Single-residue edits to a nanobody designed against the sulfurtransferase TusA

The target is TusA, a small sulfur-carrier protein. The site addressed here is mostly helical, with an adjoining loop that carries a cysteine and a proline. It combines a hydrophobic patch with acidic residues on one helical stretch and lysines on another.

Target sequence: MNFDVELNTLGMQCPVPIVKTAKKMKELQIGQVLKVISDDEGIKEDMPAWCKTTGNEFLGLEESGGQYTVYVKKVVG

Starting nanobody (VHH) sequence: QLQLVESGGGLVQAGGSMRLSCAASRNIILYAVGWHRQAPGKQRELVAKIFLLSTDYADSVKGRFTISRDNTKNTVYLQMNSLKVEDTAVYYCAALDADDGQRYWGQGTQVTVSS

Modelled complex:
């Protein structure tokens, strides 16, 4: 999946990947896609929920070898 | 600033149950909220935490304690069942703002489990 910015959160546990996502999203323009890499299983449920709560768009999740790659689109400024 | 007020502590017999409440001064939907405890002469330890849909527990309390949240009341609960003397501690509520990483602590509530 195409993306504009990559954020590596390997080795970080709930809620740190979401905190870093929130901070990075402040640097993005509306319409840009953030790729987030995590090994915290909680991100599978927490990232979609975070997007729903904040109004940003959850585009998808890929899982391979204990790693999760999540794509989120900045929709709200 | 976010204020947290714990309540529900007290004296309980071993094997008993108790529910702690952590009332927040505003909406906490985007906060990671946890319960920590500190027994005399020991370091403060995480007991349970809740963030969005995720929960996590210390091994020493799994199966006995349940953390839950009521967002309409800005309150997080810790249901403690099958209490043991070793659960005696001051229990603190802590919240971490997922937007900026700022952490807030309550004043604590004493839980005493008698044999």
């Amino acid at each position: 999946m195409n993306f504009d910015v990559e954020l590596n959160t390997l080795g970080m546990q709930c809620p740190v990947p979401i905190v870093k996502t929130a901070k990075k999203m402040k640097e993005l323009q509306i319409g840009q896609v953030l790729k987030v890499i995590s090994d915290d299983e909680g991100i599978k449920e927490d990232m979609p929920a975070w997007c729903k709560t904040t109004g940003n768009e959850f585009l998808g999740l890929e899982e391979s070898g204990g790693q999760y790659t999540v794509y989120v689109k900045k929709v709200v400024g | 600033q976010l204020q947290l007020v714990e309540s529900g502590g007290g004296l309980v017999q071993a094997g008993g149950s108790m529910r702690l409440s952590c009332a927040a001064s505003r909406n906490i939907i985007l906060y990671a909220v946890g319960w920590h405890r500190q027994a005399p002469g020991k370091q403060r330890e995480l007991v349970a935490k809740i963030f969005l849909l995720s929960t996590d527990y210390a091994d020493s309390v799994k199966g006995r304690f349940t953390i839950s949240r009521d967002n309409t009341k800005n309150t997080v609960y810790l249901q403690m069942n099958s209490l043991k003397v070793e659960d005696t501690a001051v229990y603190y509520c802590a919240a971490l703002d997922a937007d900026d990483g700022q952490r807030y602590w309550g004043q604590g509530t004493q839980v005493t489990v008698s044999s």

Residues are numbered sequentially along each chain, not by an antibody scheme. In the starting binder, I29 and L30 of CDR1 rest on target T53, and A32 on target P15. CDR2 contributes K49, which hydrogen-bonds to the backbone of target C14, and the run from F51 to S54, which spans the target's loop and its acidic stretch. In CDR3, D99 pairs with target K26.

Each step makes one edit to the baseline, the best design up to that point. All structures and outcomes described here are computed predictions, and none has been checked by experiment.

Step 1. L52Q replaces a CDR2 leucine that lies against target D46, A49 and W50. Compared with the baseline, the edit is predicted to reduce affinity for the target sharply. The variant cannot be placed reliably on TusA, so its contacts are unknown. Glutamine is similar to leucine in size, but its polar amide is probably a poor partner for an alanine methyl group and a tryptophan ring. L52 stays.

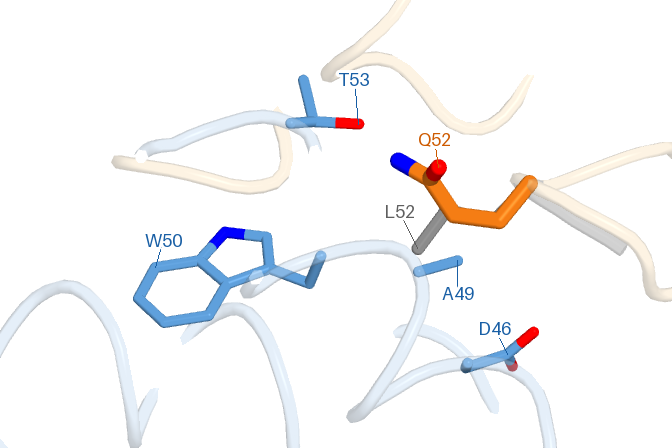
Binder edit L52Q beside target D46, A49, W50 and T53, with the old side chain in gray, the new one in orange and target residues in blue. Throughout, dashed lines are the polar contacts of just the one model drawn; the text counts only contacts that most of the models share.

Step 2. L52Y puts an aromatic ring in place of the same leucine, next to target D46, A49 and W50. For this variant, predicted affinity falls far below that of the baseline. Again no dependable binding geometry emerges. Tyrosine offers ample nonpolar surface, so the likelier difficulty is fitting its long, rigid ring and hydroxyl into a space suited to leucine. The edit is dropped.

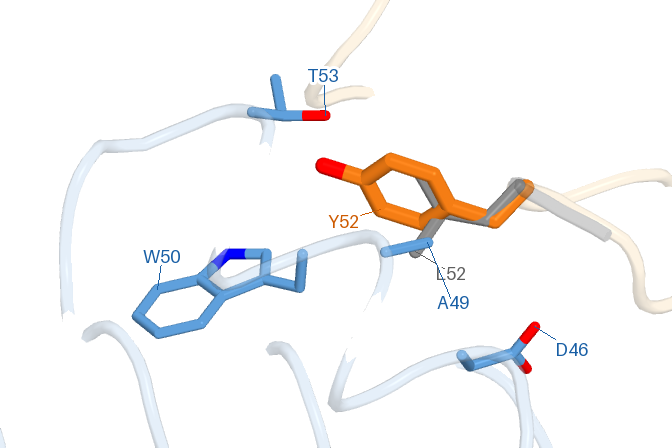
Binder edit L52Y, with target D46, A49, W50 and T53.

Step 3. A32V enlarges the CDR1 alanine that touches target P15. Should it be adopted, the target is expected to be held much more weakly. The modelled complex is too uncertain to show new contacts. A plausible reading is that alanine sits close to the proline ring and leaves no room for a branched side chain. A32 is retained.

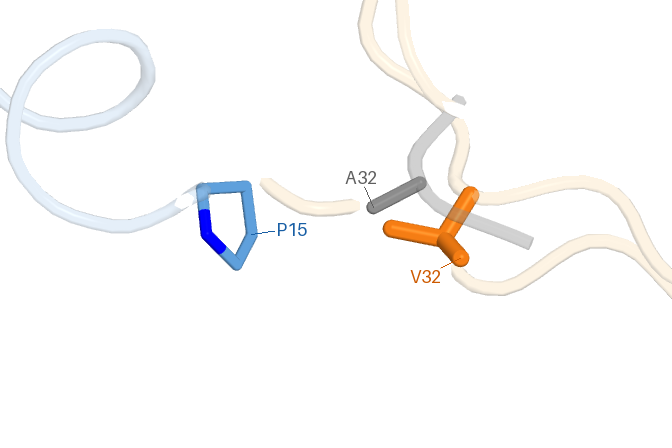
Binder edit A32V next to target P15.

Step 4. D99E adds a methylene group to the CDR3 aspartate that forms a salt bridge with target K26. Compared with the baseline, the edit is predicted to leave affinity about the same. E99 gives up the salt bridge and hydrogen-bonds to target W50 instead. The longer side chain apparently trades one polar partner for another of similar value. With no clear gain, the baseline keeps D99.

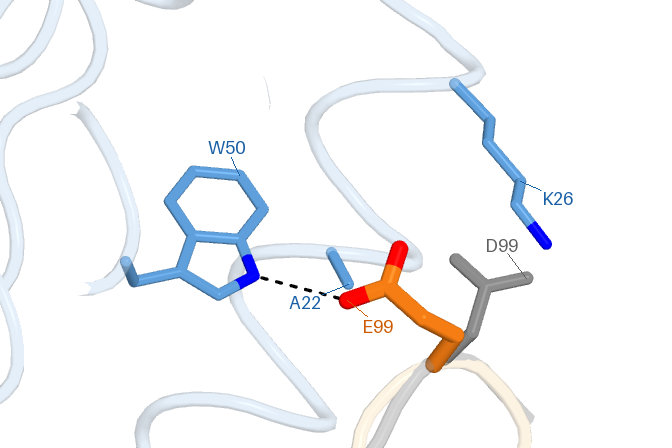
Binder edit D99E among target A22, K26 and W50.

Step 5. D97M swaps a CDR3 aspartate that only grazes target V19 for a flexible, nonpolar residue. For the D97M variant, computed affinity drops steeply relative to the baseline. No trustworthy placement is obtained, and the marginal original contact does not explain the loss. The aspartate may help to shape CDR3 itself. It remains in place.

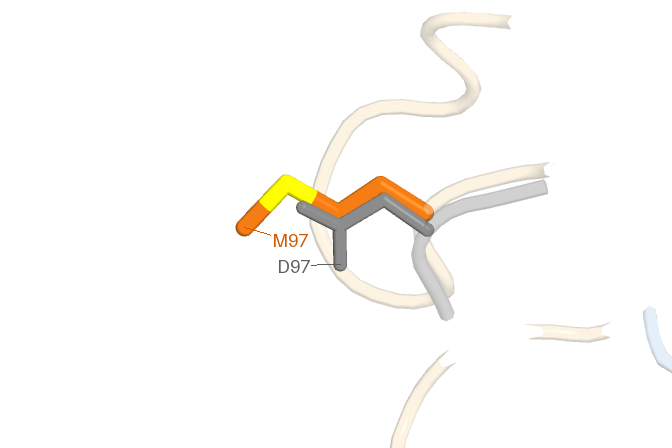
Binder edit D97M, with no target residue near enough to be drawn.

Step 6. F51R introduces a positive charge at the CDR2 phenylalanine that covers target C14, P15 and I18. With this edit, the target is predicted to be held far more weakly. The variant has no well-defined position on the target. Burying a guanidinium group against this nonpolar patch would probably cost much of its hydration for little return. F51 stays.

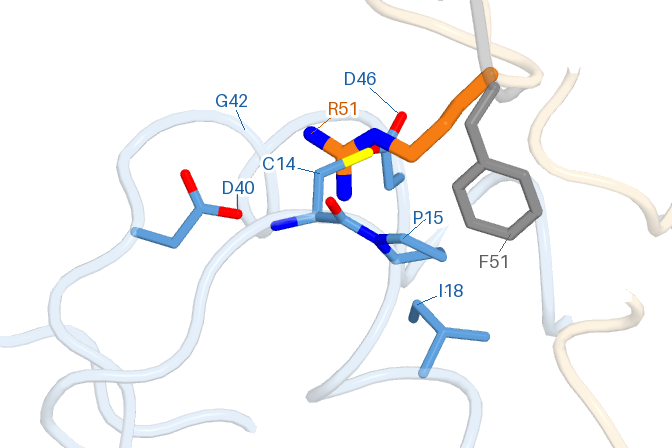
Binder edit F51R, laid onto the earlier design's pose, with target C14, P15, I18, D40, G42 and D46.

Step 7. S54T adds a methyl group to the CDR2 serine that hydrogen-bonds to target D46 through both backbone and side chain. Compared with the baseline, the edit is predicted to enhance affinity. T54 keeps the side-chain bond, loses the backbone one, and now sits against target G42 and D46. Elsewhere, binder L30 gains contact with the target's own T54. Threonine likely helps by adding packing surface while preserving the hydroxyl that the aspartate accepts a bond from. S54T enters the baseline.

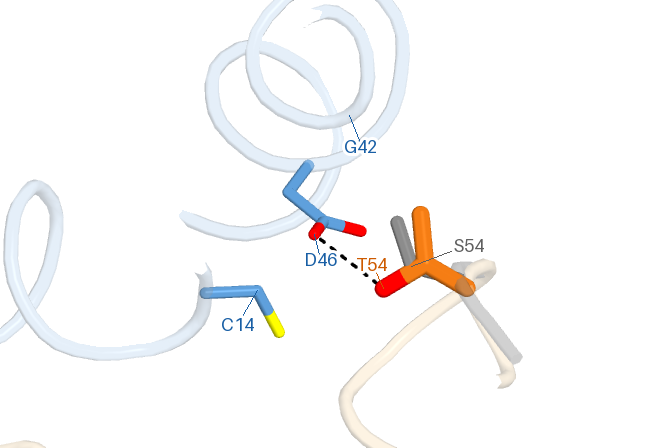
Binder edit S54T near target C14, G42 and D46.

Step 8. D100Y places a large aromatic residue at a CDR3 aspartate whose backbone hydrogen-bonds to target K23. For this variant, predicted affinity falls well below that of the new baseline. Y100 merely brushes target K23 and K26, without that bond. The backbone bond from binder D99 to target K26 also disappears, as does the packing of binder T54 on target D46. The ring may displace the loop, and the edit also removes a negative charge near the lysines. It is not carried forward.

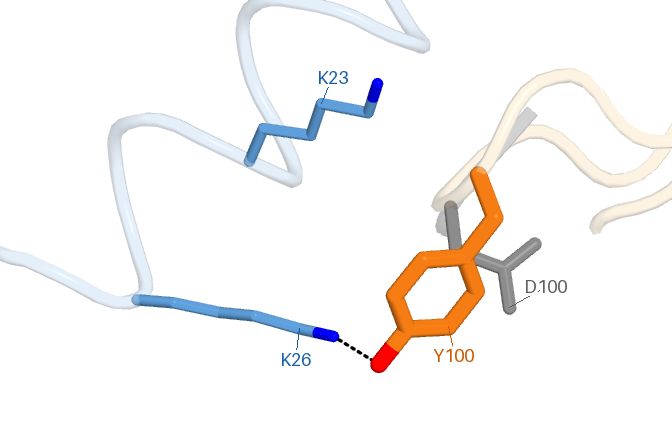
Binder edit D100Y beside target K23 and K26.

Step 9. D100E keeps the charge but lengthens the side chain of the same aspartate, the backbone partner of target K23. Should it be adopted, the target is expected to be held much less tightly. The prediction settles on no reliable complex. Negative charge alone is evidently insufficient here, and the short reach of aspartate may matter to the conformation of the loop. D100 stays.

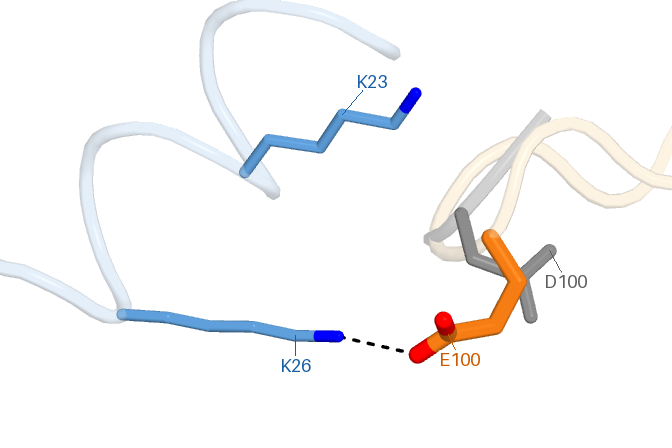
Binder edit D100E, with target K23 and K26.

Step 10. A98L enlarges a CDR3 alanine that makes only glancing contact with target I18, V19 and A22. Compared with the baseline, the edit is predicted to reduce affinity greatly. No contacts can be assigned to the leucine with confidence. Although the neighbors are hydrophobic, the gap between them and the loop may be too shallow for much more than a methyl group. A98 is retained.

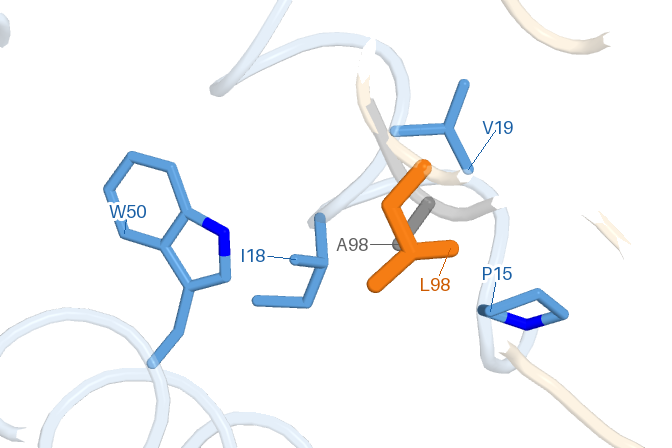
Binder edit A98L among target P15, I18, V19 and W50.

Step 11. L53K changes a CDR2 leucine that leans on target E45 and A49 and bonds through its backbone to target D46. For the L53K variant, predicted affinity rises relative to the baseline. K53 preserves all of these contacts. Its neighbor T54 regains the backbone bond to target D46 and touches target C14, though it no longer packs against D46. The lysine's methylene groups can stand in for leucine, and its charge probably complements the acidic surface, although no salt bridge is seen. L53K joins S54T in the baseline.

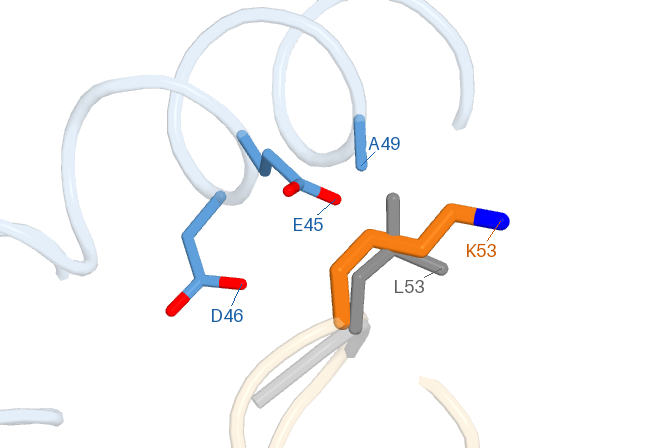
Binder edit L53K beside target E45, D46 and A49.

Step 12. F51L substitutes a smaller, aliphatic side chain for the ring over target C14, P15 and I18. With this edit, the modelled hold on the target becomes far weaker. L51 reaches the same residues, while binder T54 gains contact with target G42 and binder D99 loses its salt bridge to target K26. That bridge is dispensable in the D99E variant, so its loss may not be the whole explanation. Leucine probably covers the patch less fully than a flat ring does. The baseline keeps F51.

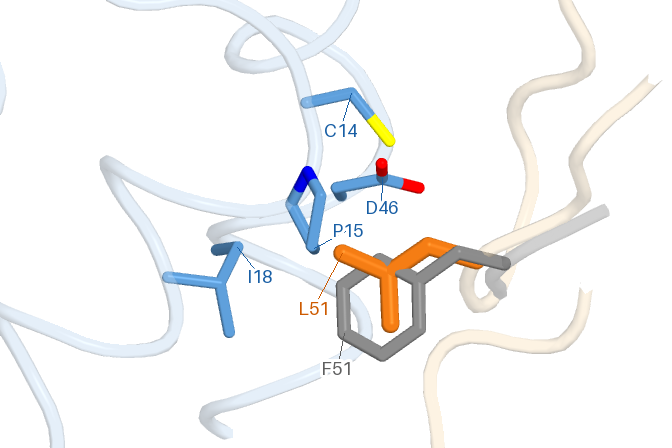
Binder edit F51L, with target C14, P15, I18 and D46.

Step 13. L96I moves the branch point of a CDR3 leucine that lies just within reach of target P15 and V19. Compared with the baseline, the edit is predicted to strengthen binding. I96 makes a definite contact with target P15, and binder T54 shifts its packing from target C14 to G42 and D46. Because the isomers match in size and are similarly nonpolar, the gain likely comes from a better fit against the proline. L96I is carried forward.

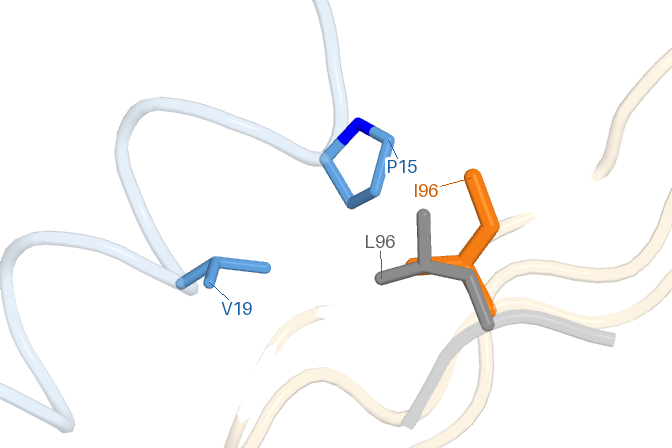
Binder edit L96I near target P15 and V19.

Step 14. D99L removes the charge from the CDR3 aspartate that now engages target K26 by both a salt bridge and a backbone hydrogen bond. For this variant, computed affinity falls sharply relative to the baseline. L99 makes neither interaction and only skims target V19, A22, K23 and K26. Together with D99E, this suggests that the position needs a side chain able to find a polar partner, and that loose nonpolar contact is no substitute. D99 stays.

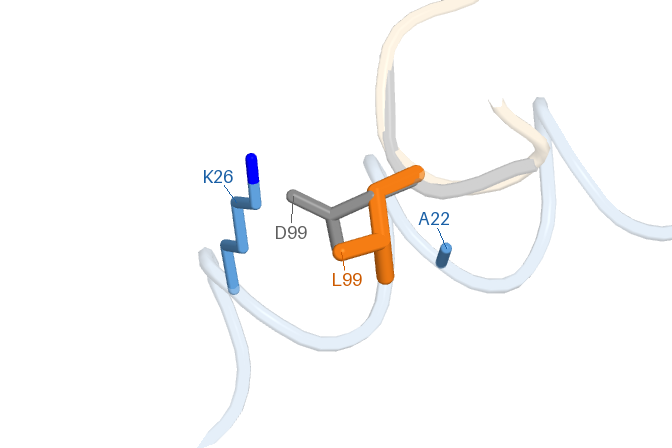
Binder edit D99L beside target A22 and K26.

Step 15. F51W expands the CDR2 ring that rests on target C14, P15 and I18. Should it be adopted, the target is predicted to be held much more loosely. W51 still meets target C14 and I18 and extends to D46 and W50, but it loses P15. The backbone bond from binder T54 to target D46 is also lost. The larger indole seems to sit differently and disturb its neighbors, so a wider reach brings no benefit. The edit is dropped.

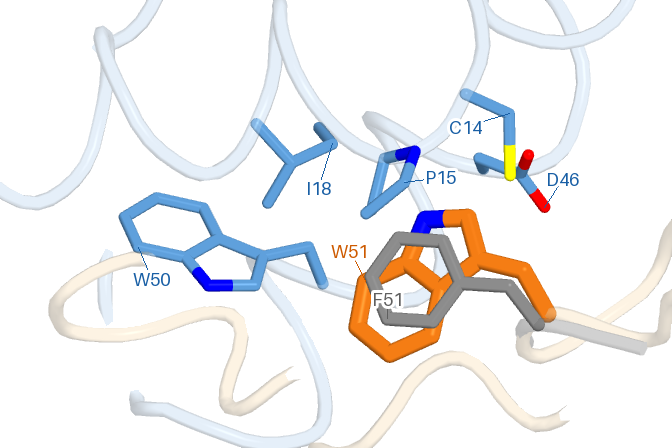
Binder edit F51W among target C14, P15, I18, D46 and W50.

Step 16. F51S puts a small polar residue in place of the same phenylalanine, opposite target C14, P15 and I18. Compared with the baseline, the edit is predicted to lower affinity by a wide margin. The binder's position becomes uncertain. Serine presumably leaves the hydrophobic patch uncovered, in keeping with the other indications that this position depends on a closely fitting nonpolar ring. F51 is retained.

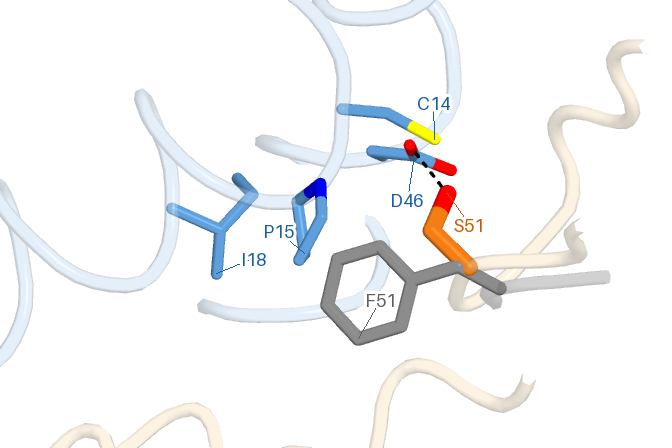
Binder edit F51S, with target C14, P15, I18 and D46.

Step 17. D100V places a short, branched, nonpolar residue at the CDR3 aspartate whose backbone bonds to target K23. For the D100V variant, predicted affinity falls relative to the baseline. V100 keeps that bond, but binder D99 loses its backbone bond to target K26, and binder L30 loses contact with target T54. The decline is milder than with tyrosine or glutamate, perhaps because a compact side chain distorts the loop less. The baseline is unchanged.

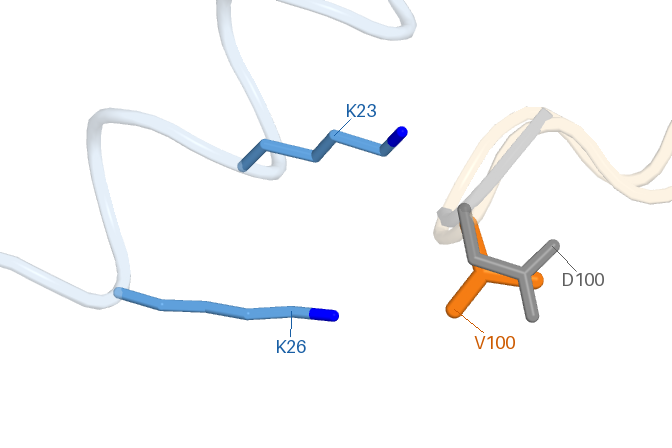
Binder edit D100V beside target K23 and K26.

The best design overall carries L53K, S54T and L96I. It is predicted to bind far better than the starting nanobody, and its interface is modelled with confidence.

Final nanobody sequence: QLQLVESGGGLVQAGGSMRLSCAASRNIILYAVGWHRQAPGKQRELVAKIFLKTTDYADSVKGRFTISRDNTKNTVYLQMNSLKVEDTAVYYCAAIDADDGQRYWGQGTQVTVSS

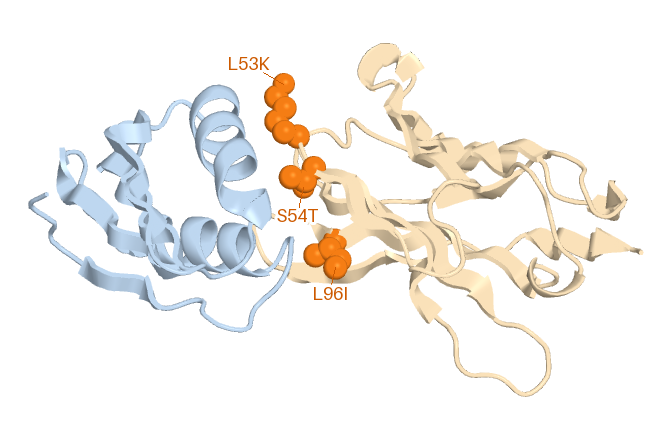
The whole final complex, with the target in pale blue, the binder in pale orange and the side chains that differ from the start as orange spheres.

The predictions favor a binder that fits closely around the target's C14, P15 and I18. Phenylalanine at binder position 51 is preferred to every replacement tried, whether smaller, larger or charged, and it is supported by a small alanine at 32 and an isoleucine at 96, both against target P15. Along the target's acidic stretch, the favored binder residues are leucine at 52 against A49 and W50, lysine at 53 beside E45, and threonine at 54 for packing and hydrogen bonding to D46. Binder I29, L30 and K49 also contribute contacts, but no alternatives are examined there.

Facing target K23 and K26, the predictions favor an acidic residue at binder position 99 and specifically aspartate at 100, with the lightly contacting D97 and A98 left as they are. They disfavor added bulk at binder positions 32, 51, 98 and 100, polar groups at 51 and 52, and nonpolar replacements for the CDR3 aspartates.